The target was a dinitrogenase iron-molybdenum cofactor biosynthesis domain-containing protein from Amphritea, possibly a single domain of it: MKIAVASRDGVTVAEHVGKCKNWIVFQVDTTGASPLAEPHLKMLELITLPKALVFHHYKNDAPHPLASCVALIGASAGEGFVSKTALLGIEAVMTDESDPAQAVRDYLNHQALPIESHLLGDLNTNDGGFFSSEH

The binder was a nanobody, and it started as: QVQLVESGGGSVQAGGSLRLSCAASGYTSSIIGIAWFRQAPGKGDERVAVISEVFDYTNYADSVKGRFTISQDNAKNTVYLQMNSLKPEDTALYYCASRVFDPGDDGNLNWGQGTQVTVSS

Predicted starting complex, target first:
Amino acid sequence: MKIAVASRDGVTVAEHVGKCKNWIVFQVDTTGASPLAEPHLKMLELITLPKALVFHHYKNDAPHPLASCVALIGASAGEGFVSKTALLGIEAVMTDESDPAQAVRDYLNHQALPIESHLLGDLNTNDGGFFSSEH
Amino acid sequence: QVQLVESGGGSVQAGGSLRLSCAASGYTSSIIGIAWFRQAPGKGDERVAVISEVFDYTNYADSVKGRFTISQDNAKNTVYLQMNSLKPEDTALYYCASRVFDPGDDGNLNWGQGTQVTVSS
Repeated sequence: MKIAVASRDGVTVAEHVGKCKNWIVFQVDTTGASPLAEPHLKMLELITLPKALVFHHYKNDAPHPLASCVALIGASAGEGFVSKTALLGIEAVMTDESDPAQAVRDYLNHQALPIESHLLGDLNTNDGGFFSSEH
Repeated sequence: QVQLVESGGGSVQAGGSLRLSCAASGYTSSIIGIAWFRQAPGKGDERVAVISEVFDYTNYADSVKGRFTISQDNAKNTVYLQMNSLKPEDTALYYCASRVFDPGDDGNLNWGQGTQVTVSS
């Protein structure tokens, strides 16, 4: 599966991802390891979006280069980014992690949380966790 | 295996200047970006300056804008941080990190060991 991280500088995770043109695409392979092995992570490609395909400008009227990703990761985003990614069937993920590769690992680790932790997270509304993957 | 070696640190009086170097070696592809970080005593890491020729991007932390300049010399595979008008609060361990695009690599950041900068009032 593919996960992309917004990065203006190629080193750190970008804020305001709807205005970001530069993305690092990671390939994640969960097969062929031991049953409890960590996923294999590889940098697959670097994408610089054309202006019309930067999410701030994107009108969901053309194929998107990131449409094959299951998640897009950044440090912050507006409602427009979240709406446009939802229309593509892509999860919008916000992180406090500054390293793109570690942000991907953090996302995958939250997907692997025990069921009991997932159920406890359902006890209260979490207004700070927009599109949280803790189900 | 990418190696980063910082140099140019030292002690200087407030208002002085230093030039740090980050020399990169041990890669066969291109560097996506190089950033300078600093860690002051009792504080977390701060990204000070960043340059990416691949992404055509340069930026600075607000605390150093107008005083620090990042530049890259591709012939020497070296990134420089020119630090002018230094203040005591710039005292920190300065280190660089890079990301290299080698297909099939896990994309981990490569870190240097750091060079100490001390600014006395």

Residues are numbered sequentially along each chain, not by an antibody scheme. Every structure and outcome here was computed, and none was measured.

The site took in a target loop from S7 to T12, strands bearing N22 to F26 and H40 to T48, and nearby D99, A101 and R105. The nanobody met the loop's D9 with framework R47 and with CDR2, while CDR3 lay along target M43 to L46. This nanobody was the first parent sequence, and a design replaced its parent only by outranking it.

The first design, I32R, was far less likely to bind, by the model. In CDR1, I32 had rested against target G10, M43 and L46, and with arginine no reliable complex emerged. A long, charged side chain probably suited that nonpolar patch poorly.

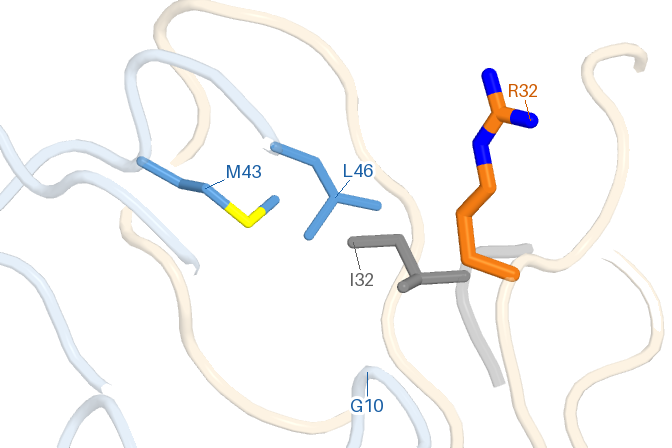
I32R is shown beside target G10, M43 and L46, with the old side chain gray, the new one orange and target residues blue. Only one of the repeated predictions is pictured each time, with dashes for its possible hydrogen bonds; the text goes by what most predictions agree on, which may be fewer bonds.

G33A+R99Y+D106V+L109F was predicted to diminish binding sharply, and the nanobody could not be placed with confidence. In the parent sequence, CDR3's R99 formed a salt bridge with target D99 and hydrogen bonds to the backbone of target G10 and V11. Tyrosine lacked the charge for that bridge, a plausible cost, though none of the four changes was isolated.

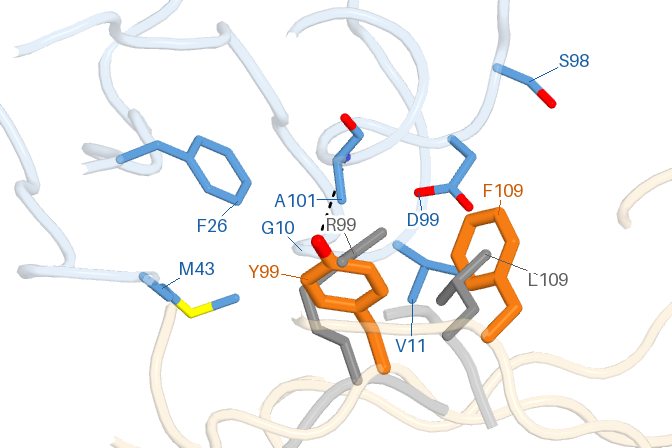
R99Y and L109F appear among target V11, F26, M43 and D99.

R99L+L109Y was predicted to be damaging, and its binding mode was uncertain. Leucine removed the charge facing target D99, while tyrosine put a larger ring where binder L109 had fitted against target V11 and D99. Either could have been responsible.

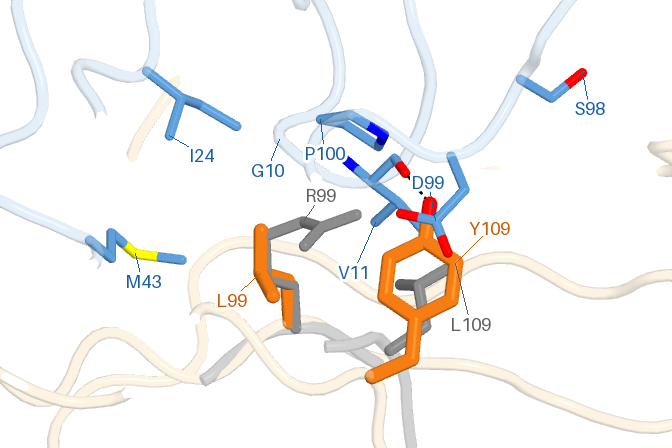
R99L+L109Y is drawn with target G10, V11, M43 and D99.

With F55Y+G107Y, the model found binding much less likely and settled on no clear complex. CDR2's F55 had lain against target G10, N22 and L46, and CDR3's G107 had skimmed target M43 and A101. The added hydroxyl or the bulk replacing glycine may have been hard to accommodate.

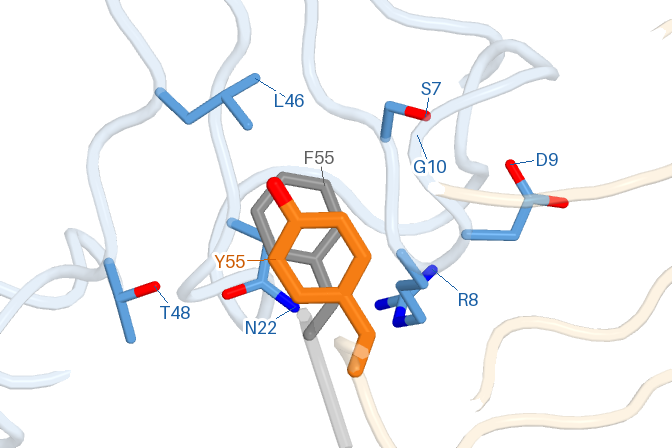
F55Y is seen near target G10, N22 and L46.

G33A+I34M+R99Y+V100T was predicted to be severely damaging, with no dependable placement. Binder G33, I34 and V100 had only grazed the target, so suspicion fell on losing R99 and its salt bridge, although the other changes could have contributed.

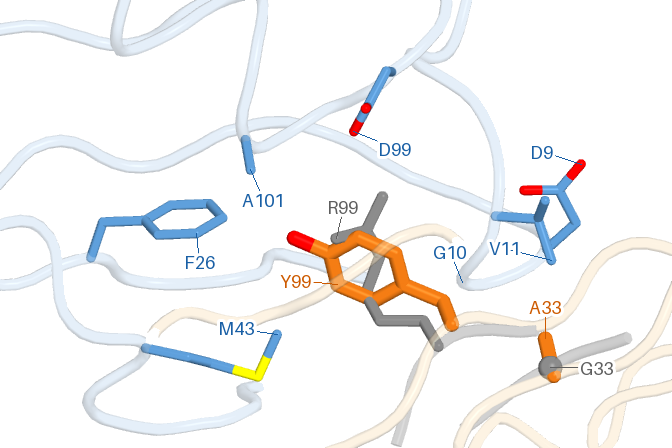
R99Y and G33A are shown with target D9, G10, V11 and D99.

For G107A+L109W, the prediction was greatly diminished binding. Both changes enlarged CDR3 residues, one near target M43 and A101, the other against target V11 and D99. Crowding was a possible cause, but there was no trustworthy structure to confirm it.

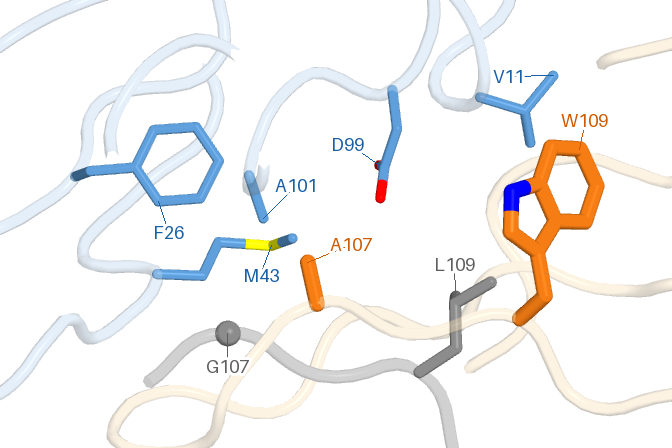
G107A+L109W appears beside target V11, M43, D99 and A101.

G107F alone made the nanobody less likely to bind, by the model, and left its position unresolved. Glycine's contact with target M43 and A101 had been faint, so its value perhaps lay in its small size or backbone flexibility.

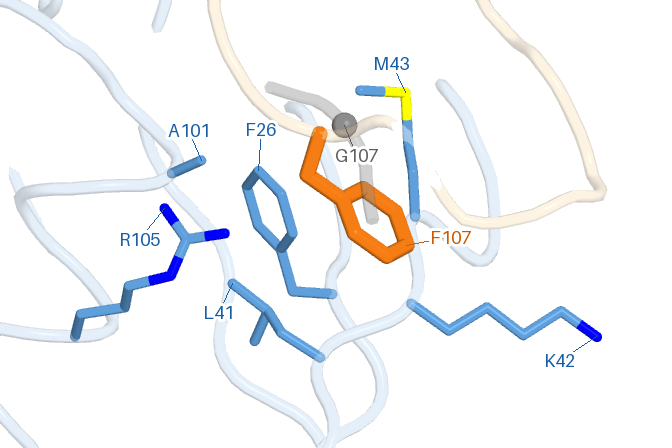
G107F is drawn among target F26, M43, A101 and R105.

I34M+D105S was predicted to be tolerated, with no real gain, and was not kept. Binder position 34 still just brushed target V11. Serine at 105 preserved the hydrogen bond to target M43, understandably, since that bond joined the two backbones.

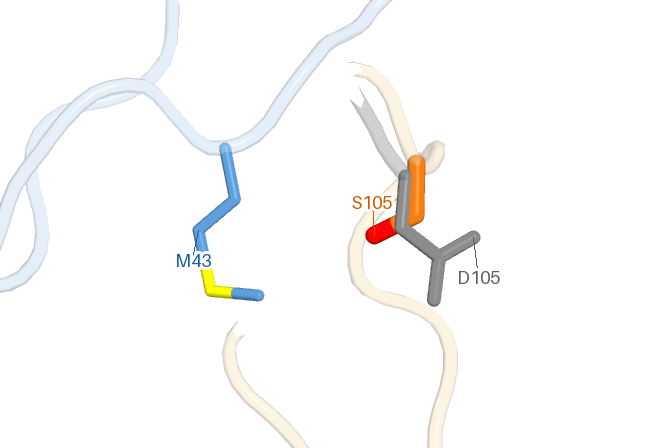
D105S is shown next to target M43.

I34M+V100T+D106P+N108S left predicted binding about level, and the parent sequence stayed. Serine gave up binder N108's hydrogen bond to target R105, and binder R99 lost its bond to the backbone of target V11. The other changed residues stayed peripheral. Neither bond appeared essential.

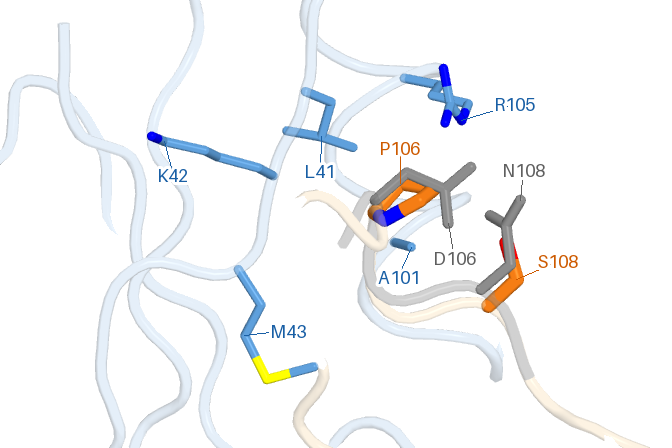
D106P and N108S appear with target L41, K42, M43 and R105.

F101M+G104L+D106L+N108P was predicted to diminish binding. Leucine at binder 106 gained packing against target F26, L41, K42 and M43. However, methionine lost the F101 ring's contacts with target L44 and E45, proline dropped the hydrogen bond from position 108, and binder R99 lost its hydrogen bonds to the target loop. The net result could not be assigned to any one change.

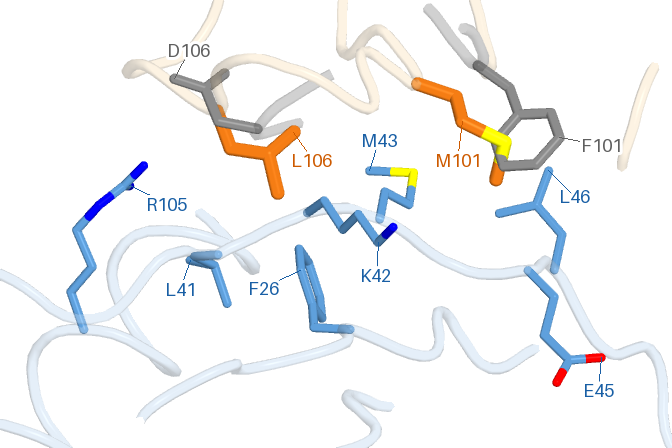
D106L and F101M are seen along target F26, L41, M43 and L46.

V50A+G104F was predicted to be advantageous and became the parent sequence. Alanine in CDR2 touched target D9 as valine had, and F104 in CDR3 found no lasting partner, so these contacts did not explain the gain. In this new parent, binder D106 formed a salt bridge with target R105.

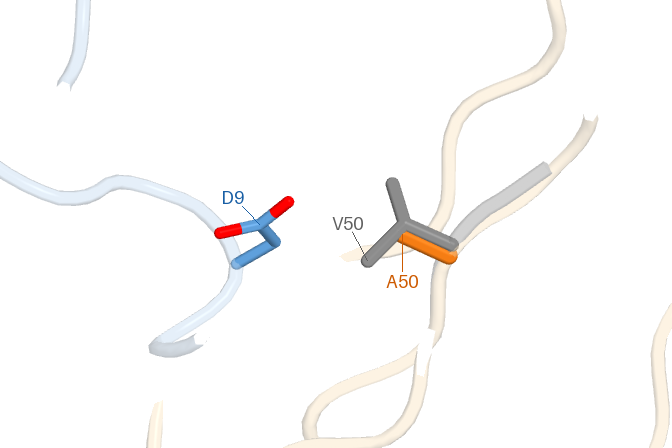
V50A is shown beside target D9.

G33R made binding far less likely, by the model, and yielded no convincing complex. This CDR1 glycine had sat at the edge of target D9 and V11. Despite the nearby acid, there was probably too little room for arginine.

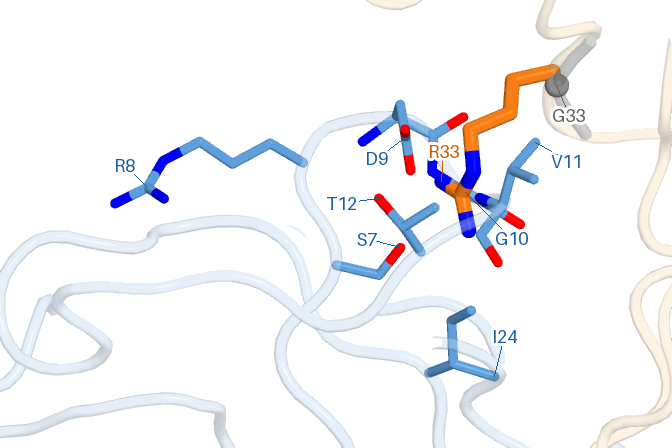
G33R, laid onto the parent's pose, is drawn with target D9, G10 and V11.

S52A+F55P+F101L+P103L was predicted to be highly damaging, and no stable placement was found. Binder S52 had contacted target D9, while the rings of F55 and F101 both met target L46 and its neighbours. Removing two broad aromatic surfaces was a likely cost, and the proline changes might also have reshaped the loops.

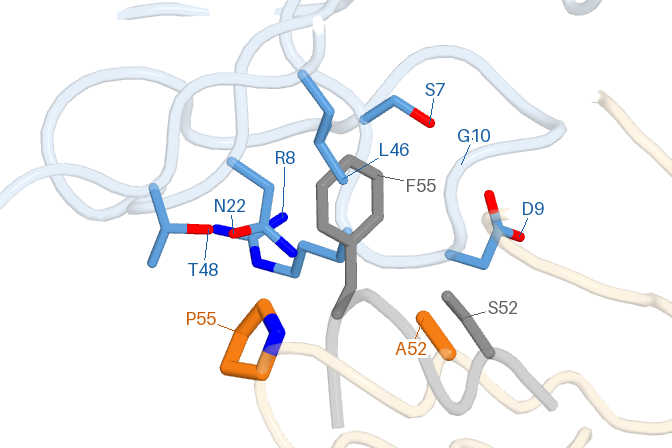
F55P and S52A appear near target D9, G10, N22 and L46.

A50V+N108S diminished predicted binding. The restored valine still met target D9, and serine lost the hydrogen bond to target R105. Since N108S had been tolerated in other company, this hinted at a preference for alanine at binder 50, without proving it.

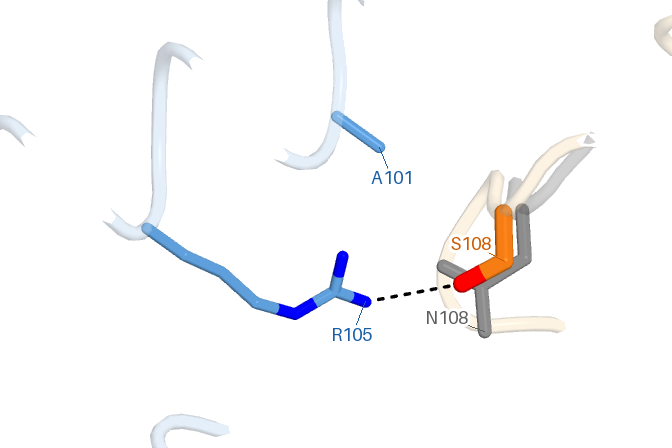
N108S is shown with target A101 and R105.

The model rated F55Y+R99L far less likely to bind and could not position it reliably. The design added a hydroxyl to a ring seated against target G10, N22, I24 and L46, and removed the salt bridge to target D99. Both changes had appeared in earlier setbacks, but neither alone.

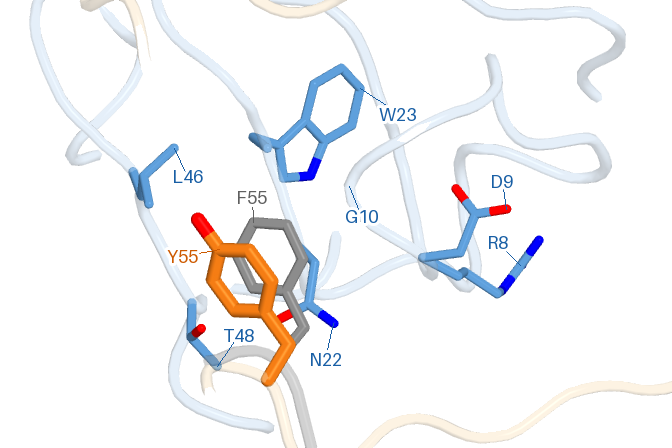
F55Y, overlaid on the parent's pose, is seen with target G10, N22 and L46.

F55Q+D105L+N108W+L109W was predicted to diminish binding steeply, leaving the complex undefined. Polar glutamine replaced the CDR2 ring, and two bulky tryptophans replaced residues facing target V11, D99 and R105. Lost packing and crowding were both plausible.

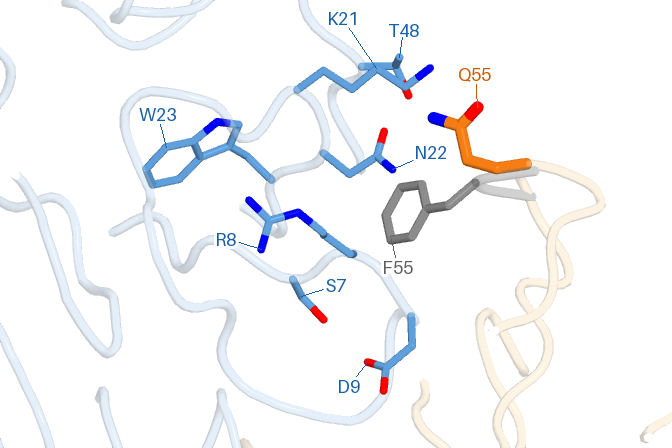
F55Q, placed on the parent's pose, appears near target R8, D9 and N22.

D106V was predicted to boost binding greatly and was carried forward. Valine traded the salt bridge with target R105 for packing against target F26, L41, K42 and M43, and its backbone hydrogen-bonded to the L41 backbone and to R105. Binder D102 gained a backbone bond with target M43, while binder R99 lost its hydrogen bonds to target G10 and V11. A compact, strand-favoring hydrophobe apparently suited this patch better than a charge. Valine and leucine here had earlier been part of setbacks, presumably because of the accompanying changes.

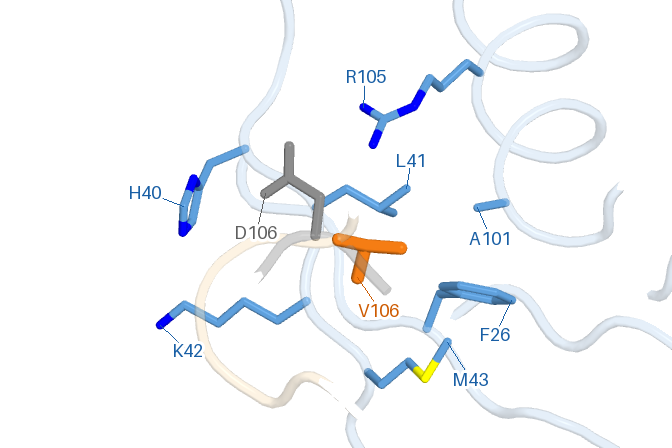
D106V is drawn among target F26, L41, K42, M43 and R105.

I32V+I34N+V54I+N108P was more likely to bind, by the model, and was kept. The longer I54 in CDR2 now pressed against target L46, while binder V32 held target G10 and L46 but released M43. Binder N34 and P108 made only glancing contact. Fuller coverage of L46 may have helped, though no change was tested alone.

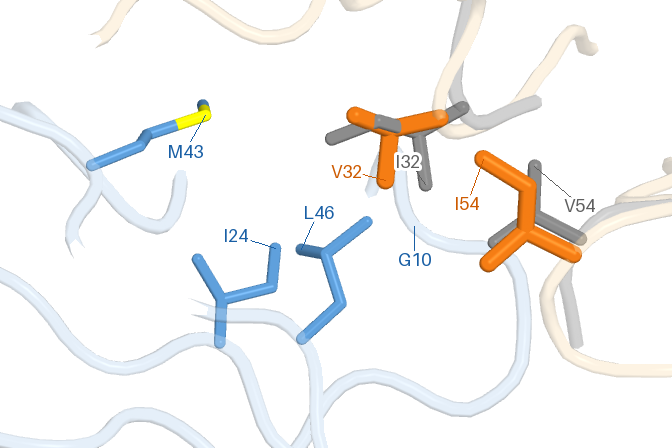
I32V and V54I are shown with target G10, I24, M43 and L46.

That design was the best overall, far more likely to bind than the start, by the model, and its interface was predicted with confidence. It carried I32V+I34N+V50A+V54I+G104F+D106V+N108P: QVQLVESGGGSVQAGGSLRLSCAASGYTSSIVGNAWFRQAPGKGDERVAAISEIFDYTNYADSVKGRFTISQDNAKNTVYLQMNSLKPEDTALYYCASRVFDPFDVGPLNWGQGTQVTVSS

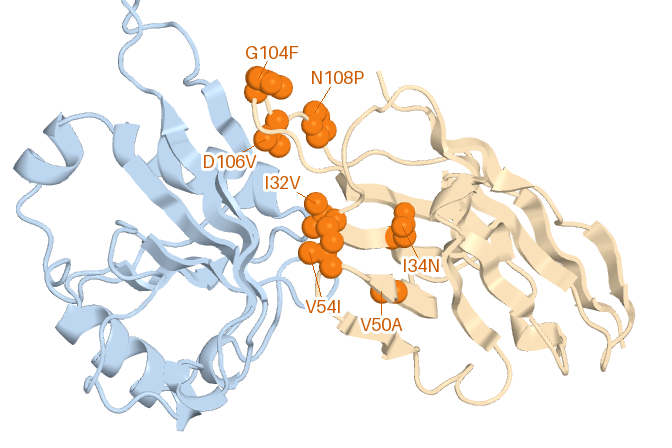
The whole final complex shows the target in pale blue, the binder in pale orange and the side chains that differ from the start as orange spheres.

Taken together, the predictions favored nonpolar cover for the target's strands. The clearest case was valine at binder 106, against target F26 and L41 to M43. Around target L46, they favored aliphatic residues at binder 32 and 54 and phenylalanines at 55 and 101. Binder R47 and R99 paired with target D9 and D99 respectively, binder A50, S52 and Y57 lined target D9, and binder A35 and L109 covered target V11. Binder positions 34 and 108 were more forgiving.

The predictions disfavored arginine at binder 32 or 33 and a bulky replacement for G107. Every design that replaced binder F55, R99, F101 or L109 also fared worse, always alongside other changes, so the modelled evidence favored leaving those four in place.